Nanobody substitutions against a Bacteroidota transporter-associated domain

The site posed a problem of mixed chemistry: its few nonpolar side chains lay among acidic and basic groups and exposed loop backbone, which are costly to strip of water without offering a partner. It belonged to a transporter-associated domain-containing protein from Bacteroidota, and the binder was a nanobody. All structures and binding effects described here were computed, not measured.

Target, possibly one domain of the protein: MEEIIGDIKDEFDDEESGNKKIDDFTYIFEGKTMINDVCKAMALPTDTFETTRGDSDSLAGLVLEIAGKFPLVNEEVIAGDFTFVPLEINKNRLDKIRVVIREKETAA

Starting nanobody: QVQLVESGGGLVQAGGSLRLSCAASGSISGISLMGWYRQAPGKQRELVAAITTGGKINYGDFVKGRFTISRGNAKNTVYLQMNSLSVEDTAVYYCAAVRRGGGGYWYAYWGQGTQVTVSS

Structure prediction before any mutation:
Amino acid sequence: MEEIIGDIKDEFDDEESGNKKIDDFTYIFEGKTMINDVCKAMALPTDTFETTRGDSDSLAGLVLEIAGKFPLVNEEVIAGDFTFVPLEINKNRLDKIRVVIREKETAA
Amino acid sequence: QVQLVESGGGLVQAGGSLRLSCAASGSISGISLMGWYRQAPGKQRELVAAITTGGKINYGDFVKGRFTISRGNAKNTVYLQMNSLSVEDTAVYYCAAVRRGGGGYWYAYWGQGTQVTVSS
Repeated sequence: MEEIIGDIKDEFDDEESGNKKIDDFTYIFEGKTMINDVCKAMALPTDTFETTRGDSDSLAGLVLEIAGKFPLVNEEVIAGDFTFVPLEINKNRLDKIRVVIREKETAA
Repeated sequence: QVQLVESGGGLVQAGGSLRLSCAASGSISGISLMGWYRQAPGKQRELVAAITTGGKINYGDFVKGRFTISRGNAKNTVYLQMNSLSVEDTAVYYCAAVRRGGGGYWYAYWGQGTQVTVSS
């Protein structure tokens, strides 16, 4: 399956070079990916993270702002319906981040 | 490149106090956060305290009001006042600085650590 993921490039991968859609609720982005591009890729409003991003322009900056620290690999950083998980930290750099959005239940 | 130099660690009896200091040098423009982490043998490194350039402070849950982080006037020095120390606070304490780099990347820099040992 790992080879299939690497060989199967969808339209998201082409538009967001180096980024991957895992399923409807889970994406992996490079840490340098701009917050607005994360929102576009996940079909979210561009102001989704406006209250939490501070002065940050990138996903890595967003995650640091939310966490208030430099998170460890596999440490969950939670903001509202979103969970951010650092997957790779290379040479002190936050390089890959899994972004998970919780499926909302429809209220009656 | 950012270099971090810690000082102030040592041996102290339970209930006592220590003050840690850390100075950053090198490419310190762009540091957005400085702080302290600790690691006891066999445990993962954990946050003690962090302070942003905007003055926002985050403490580890175990601190419970006993420790205070502060920043020097030049914003390249950070201090940790540790009061009411207990044996569970024994660990190597690392200074950390988080710096924005080019291309949207963010980097963490670490000191070599200073040992804090609390005896009962």

Residues were numbered sequentially along each chain, not by an antibody scheme. Each round made substitutions in the best nanobody so far, called the parent.

Round 1 made A108R in CDR3, where alanine lay against target F70 and shared a backbone hydrogen bond with target N92. Predicted engagement was reduced relative to the parent. The variant could not be placed reliably, so contacts offered no explanation.

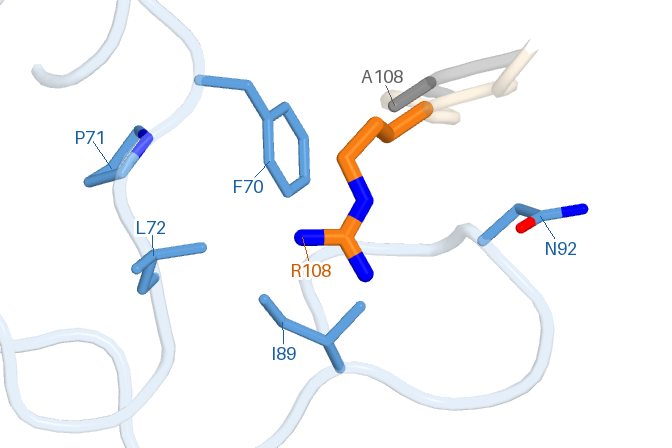
A108R near target F70, I89 and N92, with the old side chain gray, the new one orange and target residues blue. These views use one predicted model apiece and draw its polar contacts as dashes; a bond that most other predictions lack is treated as absent in the text.

Round 2 made G103Y+Y105R in CDR3. G103 grazed target K32, and Y105 rested against target K32 and R93. Applied to the parent, the pair was predicted to disfavor binding. No dependable pose emerged, though arginine may have been repelled by those basic neighbors.

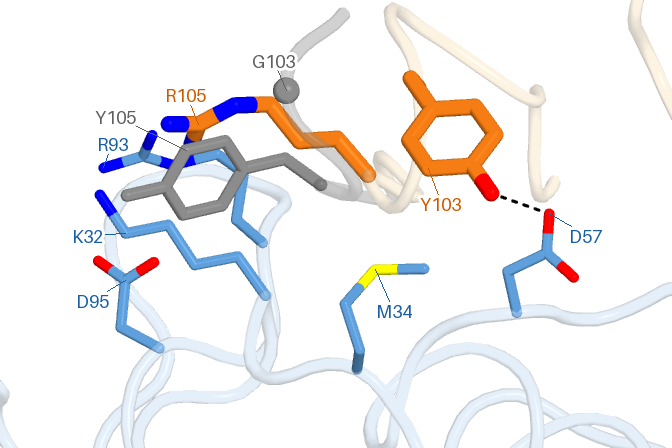
G103Y+Y105R near target K32, M34, D57, R93 and D95.

Round 3 made K56R+W106Y. K56, in CDR2, had no lasting contact. W106, in CDR3, covered the target helix at A60, G61 and L64 and hydrogen-bonded to target S58 and the L94 backbone. The modelled hold became far tighter, and this variant became the parent. R56 formed a salt bridge with target E65 and bonded to the E65 and I66 backbone. Y106 kept the tryptophan's contacts except S58, and binder Y107 gained a bond to target R93. The new CDR2 anchor plausibly helped, but neither substitution was tested alone.

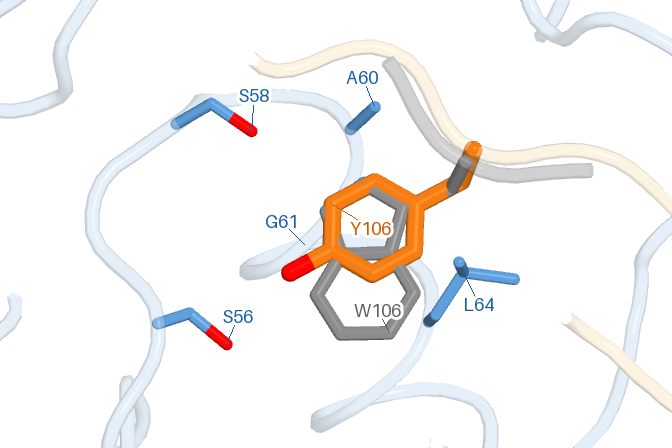
W106Y near target S58, A60, G61 and L64.

Round 4 made Y107Q+A108R. Y107 lay against and bonded to target R93, while A108 still met target F70 and N92. The result was a better predicted binder and the next parent. Q107 bonded to target R93 and the K91 backbone, and R108 added packing and a side-chain bond at target N92. Binder L33, Y37 and Y106 lost contacts with target G68, F70 and L94, respectively. Given round 1, arginine's value here probably depended on its neighbors.

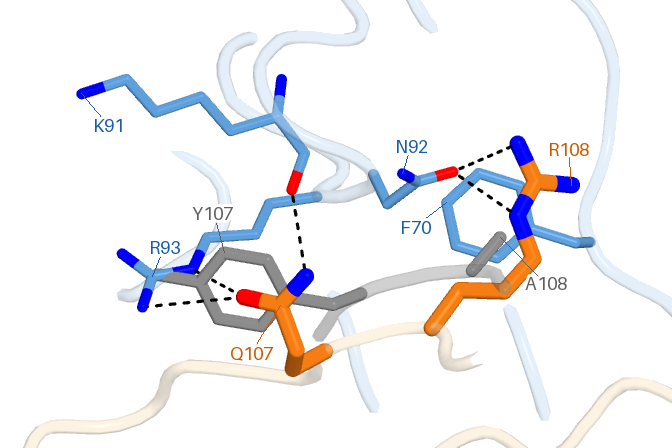
Y107Q+A108R near target F70, K91, N92 and R93.

Round 5 made G54R+V98L. G54, in CDR2, grazed target E65, and V98, in CDR3, brushed target L64 and F70. Predicted engagement fell sharply. Without a trustworthy pose, the cause remained unclear.

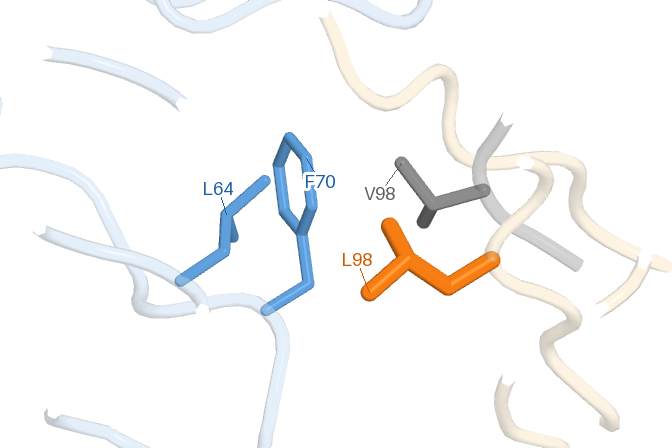
V98L near target L64 and F70.

Round 6 made A50T+G104W. A50, in CDR2, touched target K69, and the G104 backbone, in CDR3, bonded to target S58. The pair strongly disfavored binding in the prediction. Both contacts survived, while T50 added a bond to the target G68 backbone and W104 reached target M34 and D57. These gains did not explain the loss, although the loop may have needed glycine's flexibility.

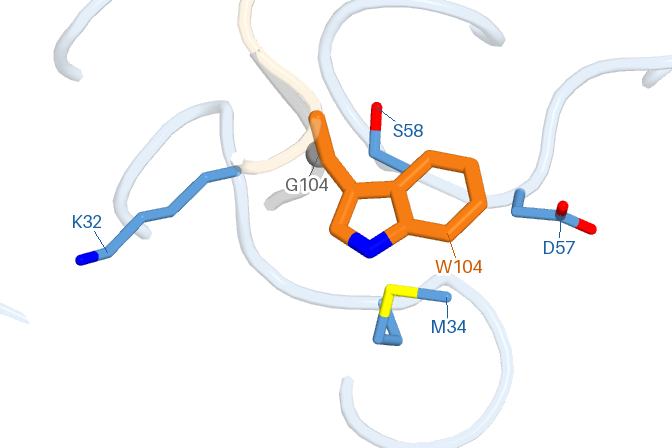
G104W near target K32, M34, D57 and S58.

Round 7 made T52Q in CDR2, where threonine sat against target G68. The computed hold was neither appreciably tighter nor looser, so the parent stayed. Q52 kept that contact and bonded to the side chain and backbone of target E65, perhaps only repaying the cost of ordering a longer side chain.

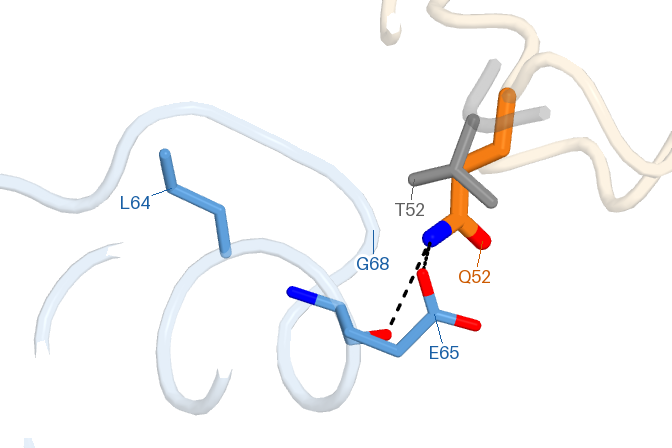
T52Q near target L64, E65 and G68.

Round 8 made L33I+R108Q. L33, in CDR1, touched target K69, while R108 lay against target F70 and N92 and bonded to the latter. This gave a far worse predicted binder. I33 also reached target L64 and G68, but Q108 lacked the bonds to N92, and binder Q107 lost its bond to target R93. The extra packing apparently could not replace that polar network.

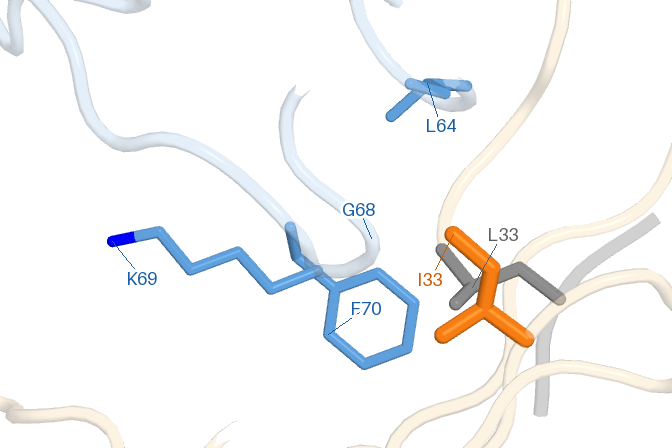
L33I near target L64, G68, K69 and F70.

Round 9 made R56T+V98Y. R56 bonded to the target I66 backbone, and V98 lightly met target L64 and F70. Predicted engagement was greatly reduced, and the placement was uncertain. Threonine may have been too short to reach, or tyrosine too bulky to fit.

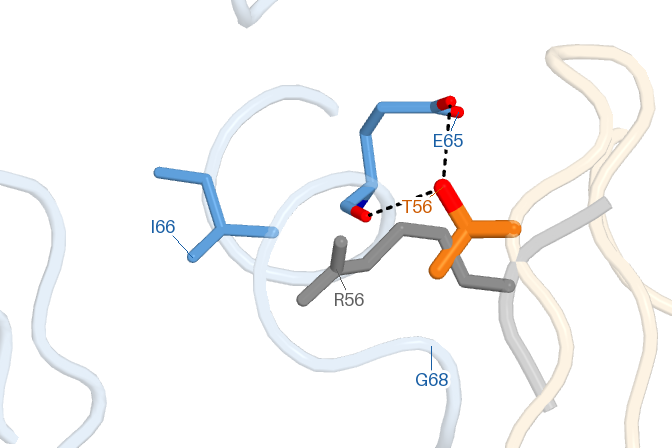
R56T near target E65, I66 and G68.

Round 10 made R100L+Q107Y in CDR3. R100 had no consistent partner, and Q107 bonded to target R93 and the K91 backbone. Together they were predicted to disfavor binding strongly. No reliable pose resulted, leaving loss of glutamine's backbone bond as only a possible cause.

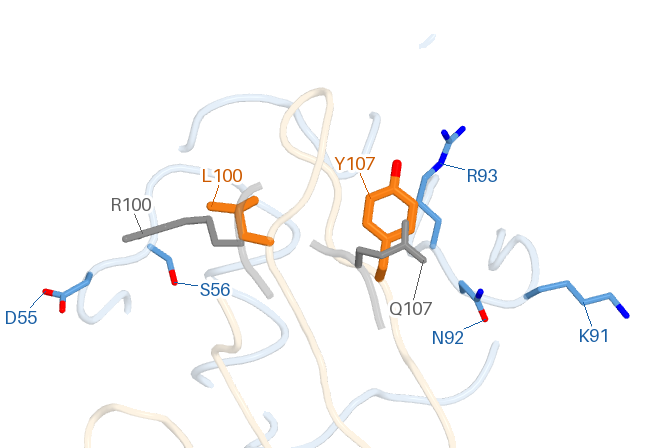
R100L+Q107Y near target D55, S56, K91, N92 and R93.

Round 11 made Y105E. The tyrosine lay against target K32 and R93 and bonded to K32. The modelled hold tightened, and the substitution was carried forward. E105 stayed against K32 and formed a salt bridge with R93, an attraction that probably outweighed the like charge of nearby target D95.

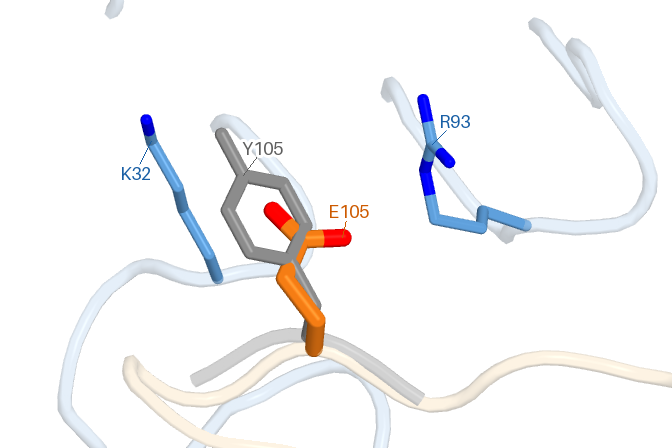
Y105E near target K32 and R93.

Round 12 made L33Y+G104L, where L33 touched target K69 and the G104 backbone bonded to target S58. The prediction was a much worse binder. Y33 added packing and a backbone bond at target F70, and L104 reached target D57. The contacts did not account for this, but as in round 6, replacing glycine may have strained the loop.

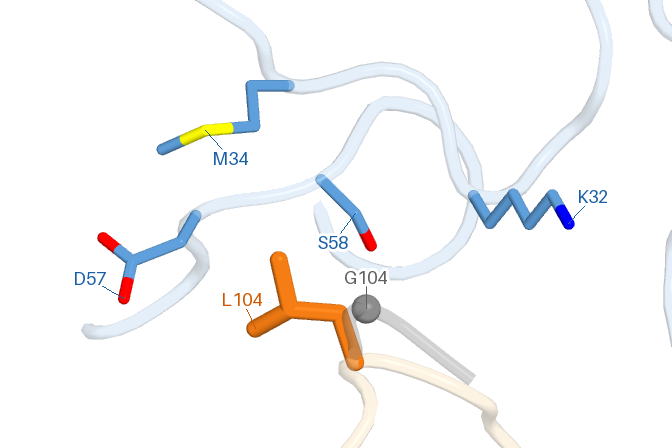
G104L near target K32, M34, D57 and S58.

Round 13 made V98Q+R108H. V98 skimmed target L64 and F70, and R108 engaged target F70 and N92. Predicted engagement dropped far below the parent's. No pose was convincing, though histidine may have been unable to reproduce arginine's bonding.

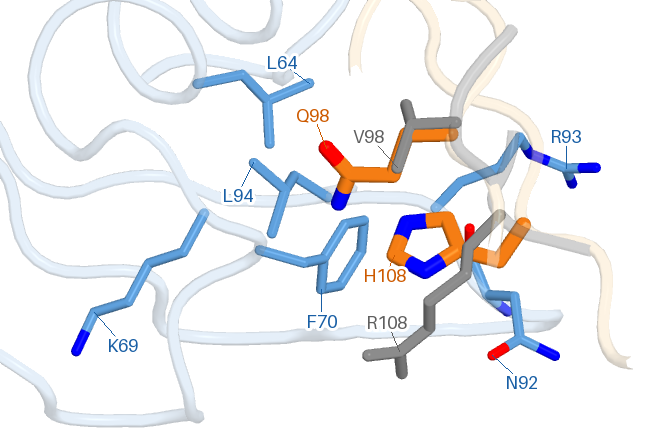
V98Q+R108H, laid onto the parent's pose, near target L64, F70, N92 and L94.

Round 14 made G103E+R108F. G103 grazed target K32, and R108 held target F70 and N92. Applied to the parent, the pair heavily disfavored computed binding. E103 made only glancing contact. F108 reached target L64 and L94 and kept backbone bonding to N92, but lacked the side-chain bond, while binder R56 released target I66. Those polar losses may have outweighed the nonpolar gains.

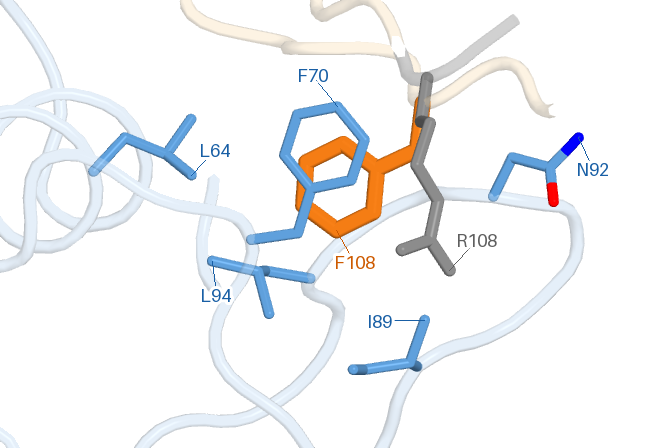
R108F near target L64, F70, I89, N92 and L94.

Round 15 made E105D+Y106W. E105 touched target K32 and paired with R93, while Y106 covered target A60, G61 and L64. The expected hold was far looser. D105 kept the salt bridge but left K32, and W106 regained the bond to target S58. The shorter acid or larger ring may have fitted less well, but the contacts changed too little to tell.

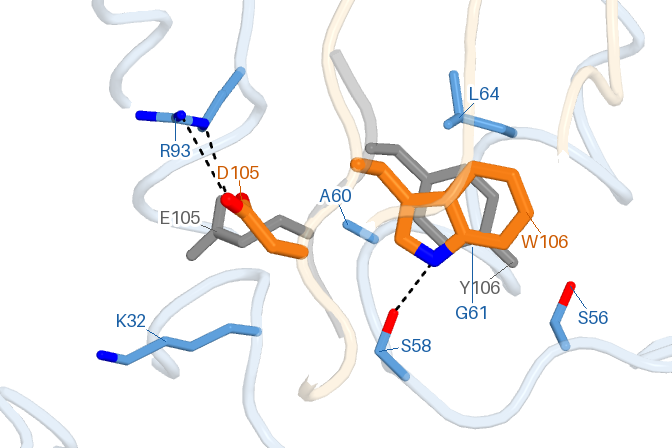
E105D+Y106W near target K32, S58, A60, G61, L64 and R93.

Round 16 made R100K+R108A. In this parent, R100 bonded to the target D55 backbone and formed a salt bridge with D57, while R108 met target F70 and N92. A far worse binder was predicted. K100 only brushed those acids, and A108 retained F70 but only backbone bonding to N92. Losing either arginine could have been responsible.

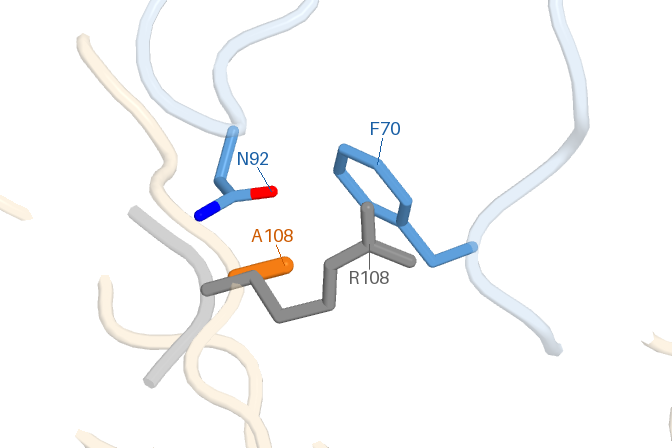
R108A near target F70 and N92.

Round 17 made R56K+Q107Y. R56 bonded to the target I66 backbone, and Q107 to target R93 and the K91 backbone. Predicted engagement was much reduced. K56 scarcely reached target E65, and Y107 lay against target N92 and R93 without hydrogen bonds. Contacts also shifted elsewhere, but the missing bonds at these positions were a likely cause.

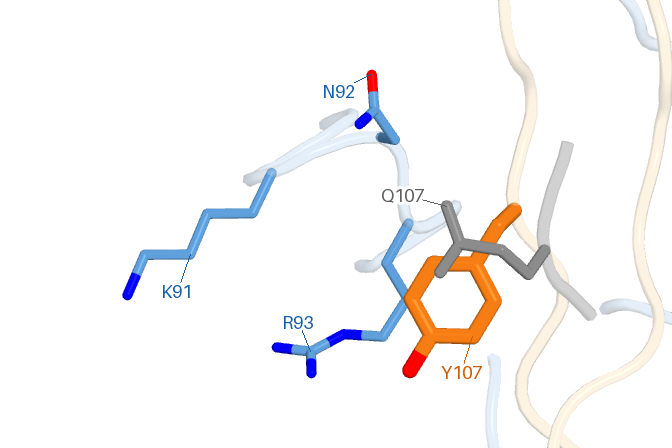
Q107Y near target K91, N92 and R93.

The best design was the parent from round 11, carrying K56R+Y105E+W106Y+Y107Q+A108R. It was predicted to bind far better than the start, with a confidently modelled interface.

Final nanobody: QVQLVESGGGLVQAGGSLRLSCAASGSISGISLMGWYRQAPGKQRELVAAITTGGRINYGDFVKGRFTISRGNAKNTVYLQMNSLSVEDTAVYYCAAVRRGGGGEYQRYWGQGTQVTVSS

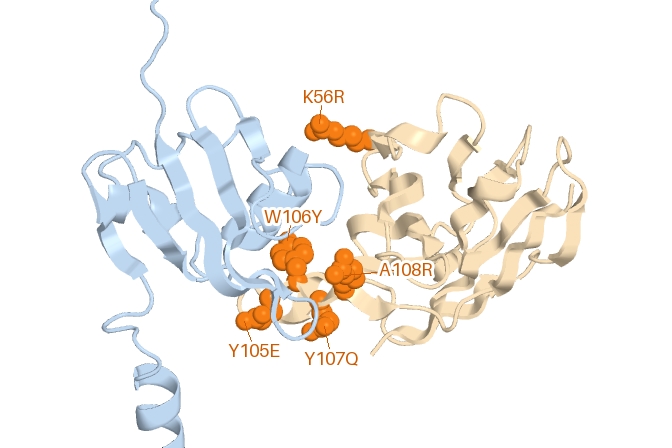
The final complex, with the target pale blue, the binder pale orange and side chains that differ from the start as orange spheres.

The predictions favored an interface carried mainly by CDR3. They preferred glutamate at 105 beside target K32 and R93, the only gain traced to a single substitution. Paired substitutions supported tyrosine at 106 over the target helix, glutamine at 107 bonding to target K91 and R93, and, in that setting, arginine at 108 against target F70 and N92. They also supported arginine over lysine at binder 56 and 100, where it reached the target backbone. Binder L33, L47, A50, T52 and N58 completed the interface along target A67 to K69.

The predictions discouraged bulk at binder G103 or G104, replacement of V98 or L33, and positive charge at 105, although each was tested only alongside another substitution. Extra contacts alone were a poor guide, and the favored designs combined complementary charge with hydrogen bonds to the target's exposed backbone.